Nanobody variants against a bacterial aldolase

This site on 2,4-dihydroxyhept-2-ene-1,7-dioic acid aldolase from Alphaproteobacteria posed a mixed chemical problem. Acidic side chains, which are costly to bury without a partner, lay close to nonpolar ones, and a binder had to accommodate both across helices, loops and a strand. All structures and binding effects described here were predicted by computer, and none was measured in a laboratory.

Target sequence, possibly one domain of the protein: METRLKSSATIPTTEAQRYMVQLCKHFGHKVPATFEGQEGRITFEMGEAAMRASPETLMIISQAADPEGLGRLEQVMASHLKRFAFREPDLAVDWRRGA

Starting nanobody, numbered sequentially rather than by an antibody scheme: QVQLVETGGGLVQAGGSLRLSCVASGGTISTYSMGWFRQAPGKERDFVAGISRNGGKTYYQDSVKGRFTISRDNAKNTVYLQMNSLKPEDTAVYYCKATRFFPDDYLKLIRVWGRGTLVTVSS

Computed backbone of the complex, before any changes:
């Protein structure tokens, strides 16, 4: 029972739902992952990633109990998104840590 | 199997200082990231400070930044929290936490908690 540190990224892309589903399906082989409509959620041991897809953006909110876990979660989500987004090689994921 | 024991808690007046220690046994902490958390009555356990396994990175909750310092001495298997300029709102049970990721599964981790030590800051 711990408060959660948060980090968010809003990624401009018209492929948001496709990427969200790919992320959920990829990690769903290893950890609990679900998606429905425009929302997705992946539950790692280190923390949780929640996603919302719109026609113009993919929003990712990452949460973890400590900064080391949050940093690993940010790295895991961004690296896999970039890999799936091979047609958008300039896609950037800029995390903003929340209060 | 690593076990953690916190010591150094007690009663102190506002403006005072305390140094908490977290001593590990049953294994070395050299491969663990270490942290301190605190829980005030009726509240969730909050992150206070963290330190990477090699000591190269430290992290602090905003409300303690500049007042608290985390450090580690791997030779003594111990992590410290130096708490200066203490305030009544720092009153809580302080817990030490050890975390490491498995080398062959970057998604898997081990968490170990200590049993806690009480810090009471009076006005």
């Amino acid at each position: 029972m711990e408060t959660r540190l948060k980090s968010s990224a809003t990624i401009p892309t018209t492929e948001a739902q496709r990427y969200m589903v790919q992320l959920c399906k990829h990690f769903g082989h290893k950890v609990p992952a679900t998606f429905e409509g425009q929302e997705g959620r992946i539950t790692f041991e280190m923390g949780e990633a929640a996603m919302r897809a719109s026609p113009e953006t993919l929003m990712i909110i990452s949460q973890a109990a400590d900064p080391e876990g949050l940093g690993r979660l940010e790295q895991v989500m961004a690296s896999h998104l970039k890999r799936f987004a091979f047609r958008e090689p300039d896609l950037a994921v800029d995390w903003r840590r929340g209060a | 199997q690593v076990q953690l024991v916190e010591t150094g808690g007690g009663l102190v007046q506002a403006g005072g200082s305390l140094r908490l220690s977290c001593v590990a046994s049953g294994g070395t902490i050299s491969t663990y990231s270490m942290g301190w958390f605190r829980q005030a009555p009726g509240k969730e356990r909050d992150f206070v400070a963290g330190i990477s396994r090699n000591g190269g990175k430290t992290y602090y909750q905003d409300s303690v930044k500049g007042r608290f310092t985390i450090s580690r001495d791997n030779a003594k298997n111990t992590v410290y929290l130096q708490m200066n300029s203490l305030k009544p709102e720092d009153t809580a049970v302080y817990y030490c936490k050890a975390t490491r990721f498995f080398p062959d599964d970057y998604l898997k981790l081990i968490r170990v908690w200590g049993r806690g030590t009480l810090v009471t800051v009076s006005s």

The starting nanobody's framework lay against target Glu2, Thr3 and Pro67, while its CDR3 loop reached a nonpolar patch formed by target Phe27, Phe44, Met46 and Val76. Each variant was built on the running best and compared with it.

L109K, in CDR3, came out far behind in the prediction. Binder Leu109 had packed against target Glu45 and Met46, with a backbone hydrogen bond to Glu45. Lysine might have paired with that glutamate, but no reliable binding arrangement emerged, suggesting that a charge was a poor substitute for nonpolar contact.

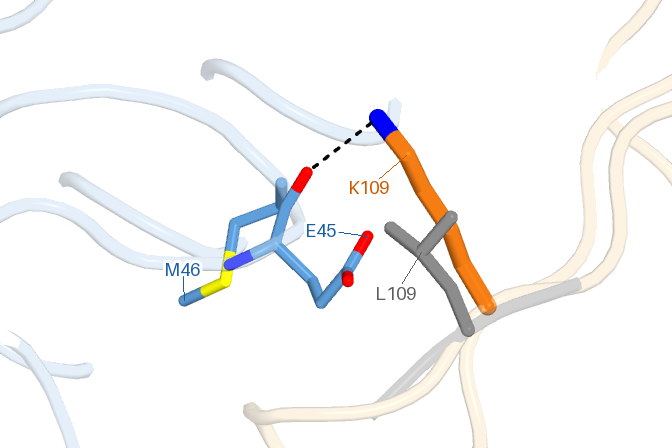
L109K beside target Glu45 and Met46, with the old side chain in gray, the new one in orange and target residues in blue. The close-ups each come from a single predicted structure, whose polar contacts are dashed; only those that persist from model to model count as bonds in the text.

L109P was computed to be strongly unfavorable, and the nanobody's placement became uncertain. Proline lacks a backbone NH and restricts the loop's shape, so it may have disturbed the hydrogen bond to target Glu45 as well as the packing on Met46.

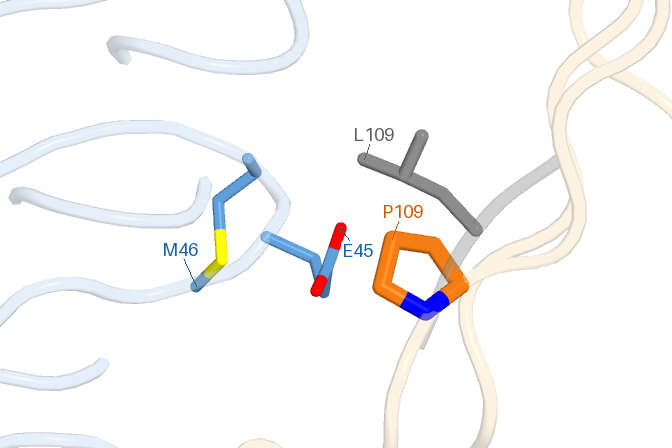
L109P with target Glu45 and Met46.

Y106N, also in CDR3, was about level by the score and was not kept. Binder Tyr106 had rested on target Val76 and His80, hydrogen bonding to His80 and, through its backbone, to Arg72. Asparagine only grazed target Lys30. New contacts elsewhere, from binder Phe37 to target Ala65 and binder Tyr59 to target Glu68, may have compensated, although others were lost.

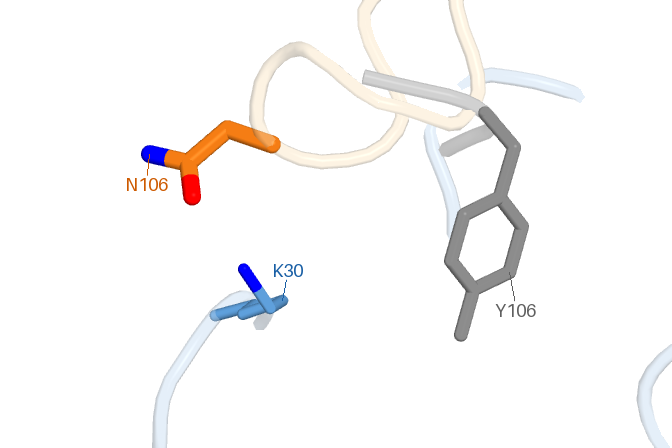
Y106N near target Lys30, with the old binder overlaid on the new pose.

L109N was far inferior by the score and gave no dependable model of the complex. Asparagine is close to leucine in size but polar, which pointed again to a need for nonpolar contact beside target Met46.

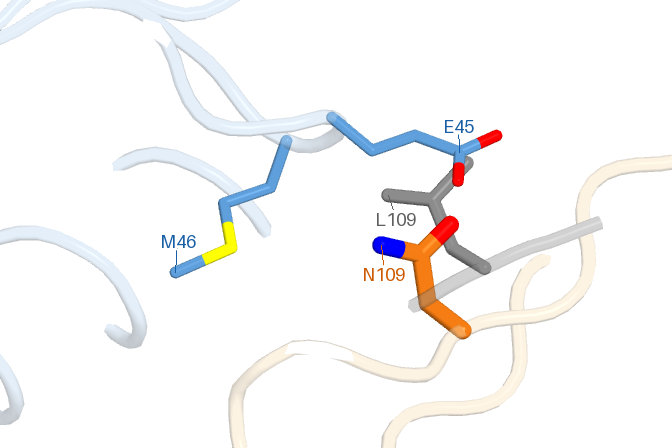
L109N with target Glu45 and Met46.

Y59L, in CDR2, came out ahead in the prediction and became the running best. Leucine packed on target Pro67 as tyrosine had, so that contact alone did not explain the gain. Binder Phe37 now met target Asp66, and binder Thr99 and Phe101 met target Glu68. Among the losses were the hydrogen bond from binder Ser33 to Glu68 and the salt bridge from binder Lys97 to target Glu2. The benefit may have come from this wider resettling.

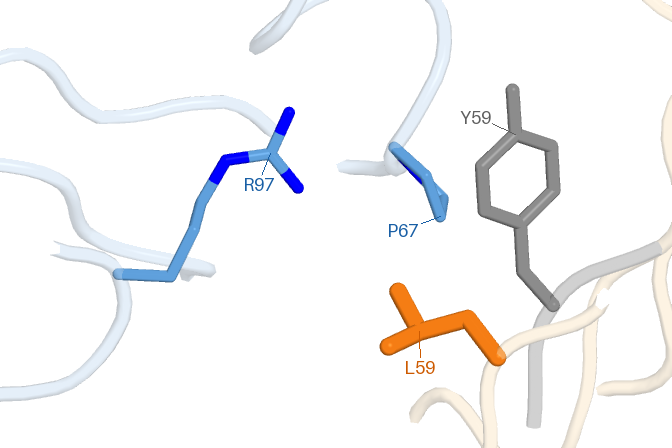
Y59L with target Pro67 and Arg97.

Y106L was computed to be highly unfavorable, leaving no trustworthy pose. Leucine could not reproduce the tyrosine side chain's hydrogen bond to target His80. Yet asparagine had been tolerated without those contacts, so their loss was an incomplete explanation. This position may have needed some polar character.

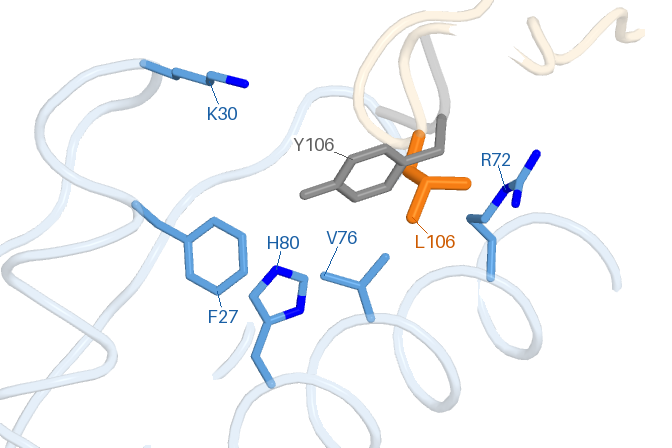
Y106L among target Phe27, Lys30, Arg72, Val76 and His80.

T99A, in CDR3, came out behind in the prediction. Alanine still touched target Glu68, and binder Lys97 gained a salt bridge to it. However, binder Tyr106 lost its hold on target His80, and binder Leu109 stopped packing on target Glu45. The branched threonine may have helped position the rest of the loop.

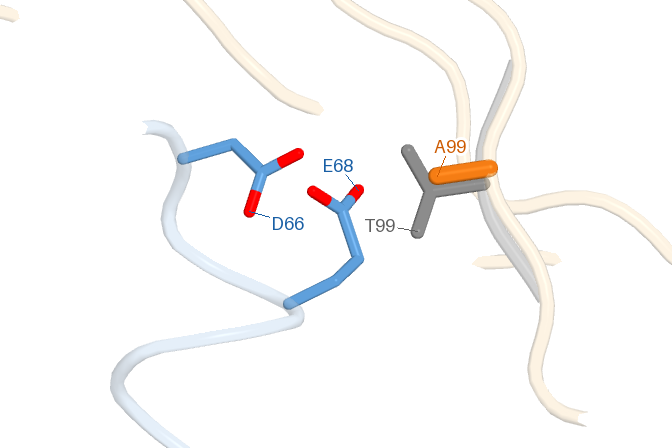
T99A with target Asp66 and Glu68.

R111D, in CDR3, was much inferior by the score. In the running best, binder Arg111 hydrogen bonded to the backbone of target Glu45 and Met46 and formed a salt bridge with Asp66. With aspartate the complex could not be modelled reliably, plausibly because a negative charge was repelled by this acidic surface.

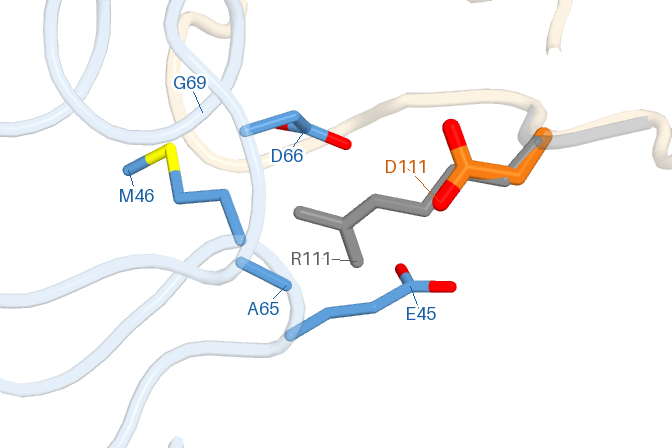
R111D overlaid on the earlier design's pose, near target Glu45, Met46 and Asp66.

L107Y/R111I came out well behind in the prediction, with no convincing pose. Binder Leu107, in CDR3, had packed on target Phe44 and Val76, where a larger, hydroxyl-bearing ring may have fitted poorly. Isoleucine also removed the polar contacts of Arg111. This variant could not separate the two effects.

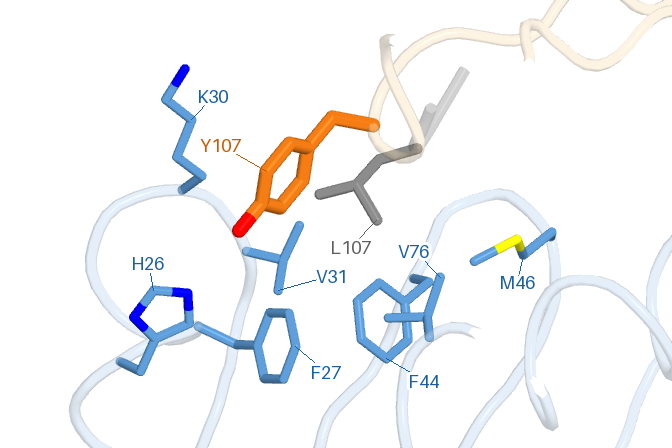
The L107Y replacement among target Phe27, Lys30, Phe44, Met46 and Val76.

F101W, in CDR3, was computed to be very unfavorable. Binder Phe101 had lain against target Met46, Glu68 and Arg72, whereas the tryptophan variant had no well-defined placement. The larger ring may have been hard to accommodate in this particular design.

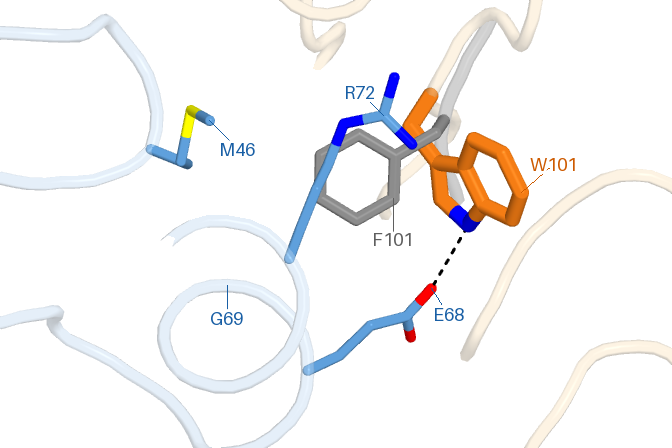
F101W with target Met46, Glu68, Gly69 and Arg72.

L59W was superior by the score and became the running best. Tryptophan kept the contact with target Pro67 and extended to Glu68, and its broad face probably suited the proline ring. Binder Ser33 regained its hydrogen bond to Glu68, and binder Phe37 packed on target Glu2 and Ala65. Some packing was given up, including that of binder Phe101 on target Met46.

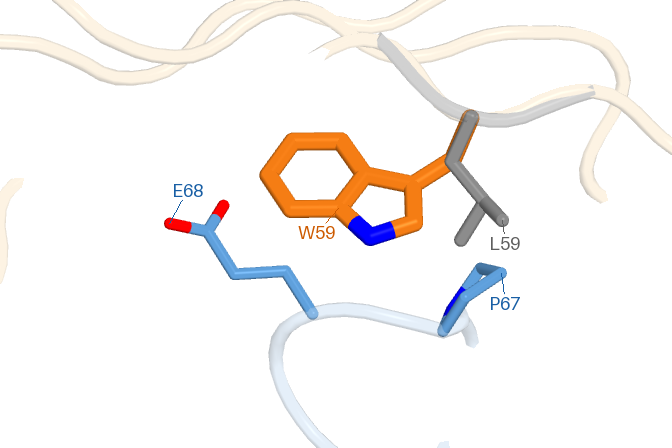
L59W with target Pro67 and Glu68, with the old binder overlaid on the new pose.

F101Y/P103H came out ahead in the prediction, and both CDR3 replacements were carried forward. Tyrosine packed on target Glu68 and Arg72 just as phenylalanine had, and neither proline nor histidine at 103 held a steady target contact. Binder Arg111 lost a salt bridge to target Glu45. The contacts did not explain the gain, and neither replacement could be credited alone.

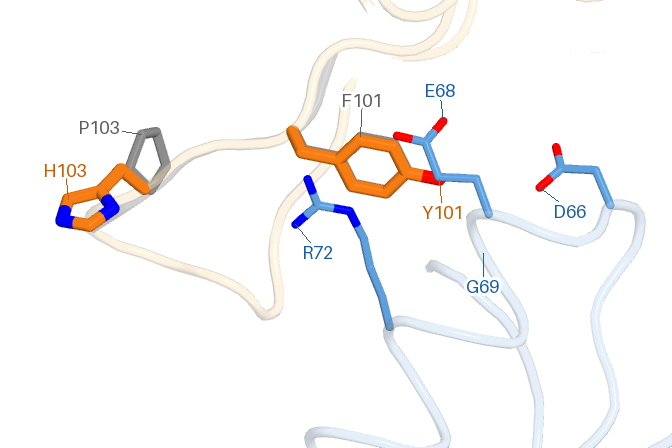
F101Y/P103H with target Asp66, Glu68, Gly69 and Arg72.

R111K made little difference in the prediction and was not kept. Arginine had hydrogen bonded to the backbone of target Glu45, while lysine preserved the charge but only brushed that residue. The bond appeared dispensable at this stage.

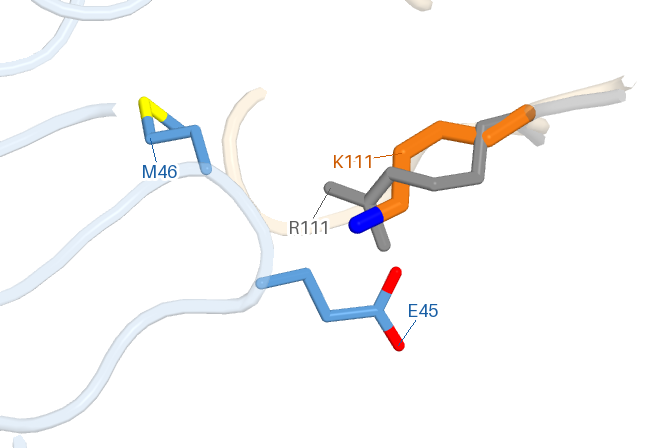
R111K with target Glu45 and Met46.

W59Y was roughly equal by the score, so tryptophan stayed. Tyrosine covered both target Pro67 and Glu68, and binder Glu44 gained a hydrogen bond to target Thr3. Since this restored the starting residue at no clear cost, the earlier gains at 59 probably depended on the surrounding design.

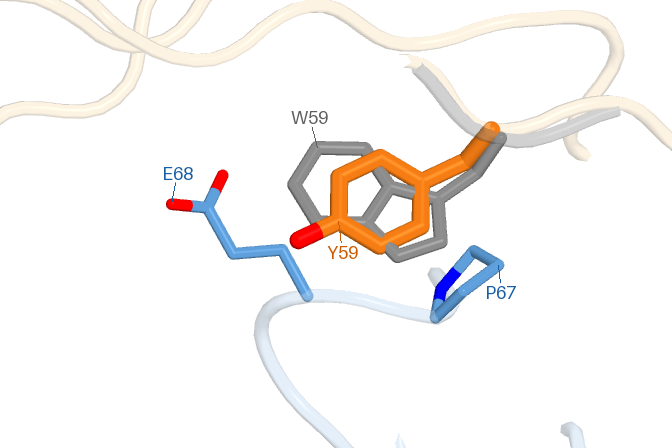
W59Y with target Pro67 and Glu68.

Y101W was computed to be about neutral and was not adopted. Tryptophan retained the packing on target Glu68 and Arg72, added Met46 and Gly69, and hydrogen bonded to Glu68, all without a clear benefit. The same residue had fared far worse before Trp59 and His103 were present, so tolerance of it seemed to depend on context.

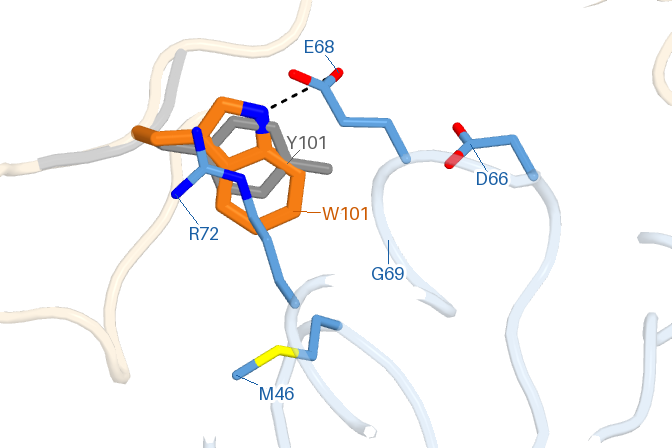
Y101W with target Met46, Asp66, Glu68, Gly69 and Arg72.

R111I came out about even in the prediction, and arginine was retained. Isoleucine made no lasting target contact, but binder Leu109 regained its backbone hydrogen bond to target Glu45. A positive charge at 111 was evidently optional here. That cast suspicion on L107Y in the earlier pair, although the surrounding design had since changed.

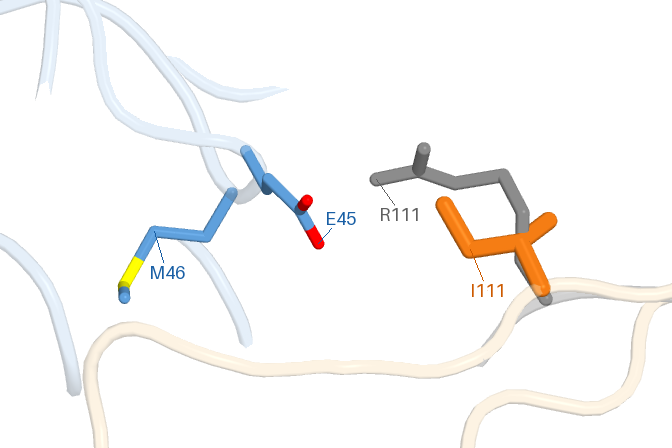
R111I with target Glu45 and Met46.

W59K was far inferior by the score. Lysine still touched target Pro67 but lost the packing on Glu68 and formed no salt bridge in its place. As leucine, tyrosine and tryptophan had all been accommodated, a flexible, charged side chain was probably a poor cover for the proline.

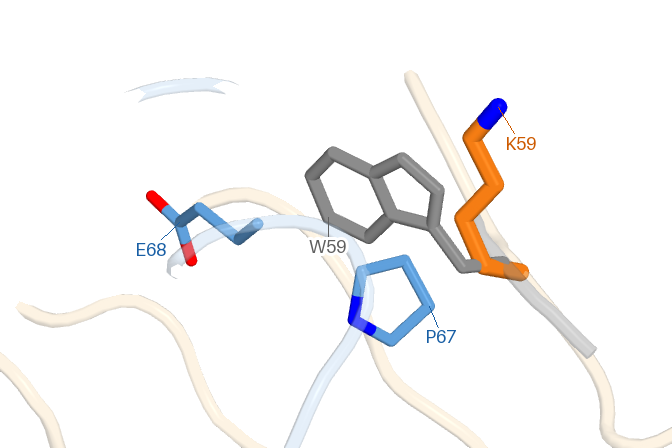
W59K with target Pro67 and Glu68.

The best design overall carried Y59W/F101Y/P103H. It came out far ahead of the start in the prediction, with a confidently modelled interface.

Final nanobody: QVQLVETGGGLVQAGGSLRLSCVASGGTISTYSMGWFRQAPGKERDFVAGISRNGGKTWYQDSVKGRFTISRDNAKNTVYLQMNSLKPEDTAVYYCKATRYFHDDYLKLIRVWGRGTLVTVSS

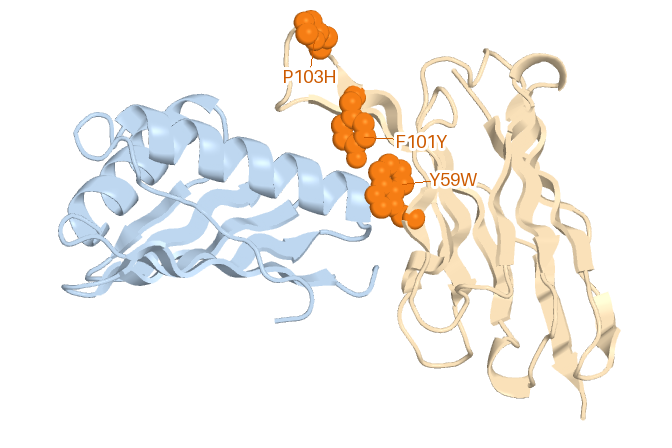
The final complex, with the target in pale blue, the binder in pale orange and side chains that differ from the start as orange spheres.

For this target, the predictions favored nonpolar packing supported by selected polar contacts. Binder Leu109 on target Glu45 and Met46 tolerated none of the replacements tried, and Leu107 on target Phe27, Lys30 and Phe44 was best left alone on less direct evidence. Position 59 called for an aromatic or nonpolar side chain over target Pro67. Position 101 suited an aromatic ring against target Glu68 and Arg72, with tyrosine retained alongside His103 and tryptophan acceptable only in the later design. Threonine was preferred to alanine at 99, and position 106 accepted tyrosine or asparagine.

The modelled interface also used binder Ser33 on target Glu68, binder Lys97 on target Asp66 and framework contacts with the target's N terminus, though those binder positions were never varied. The predictions argued against lysine at 59, leucine at 106, a polar residue or proline at 109, and aspartate at the otherwise permissive 111. Despite the site's acidity, adding positive charge at the expense of packing was never favored.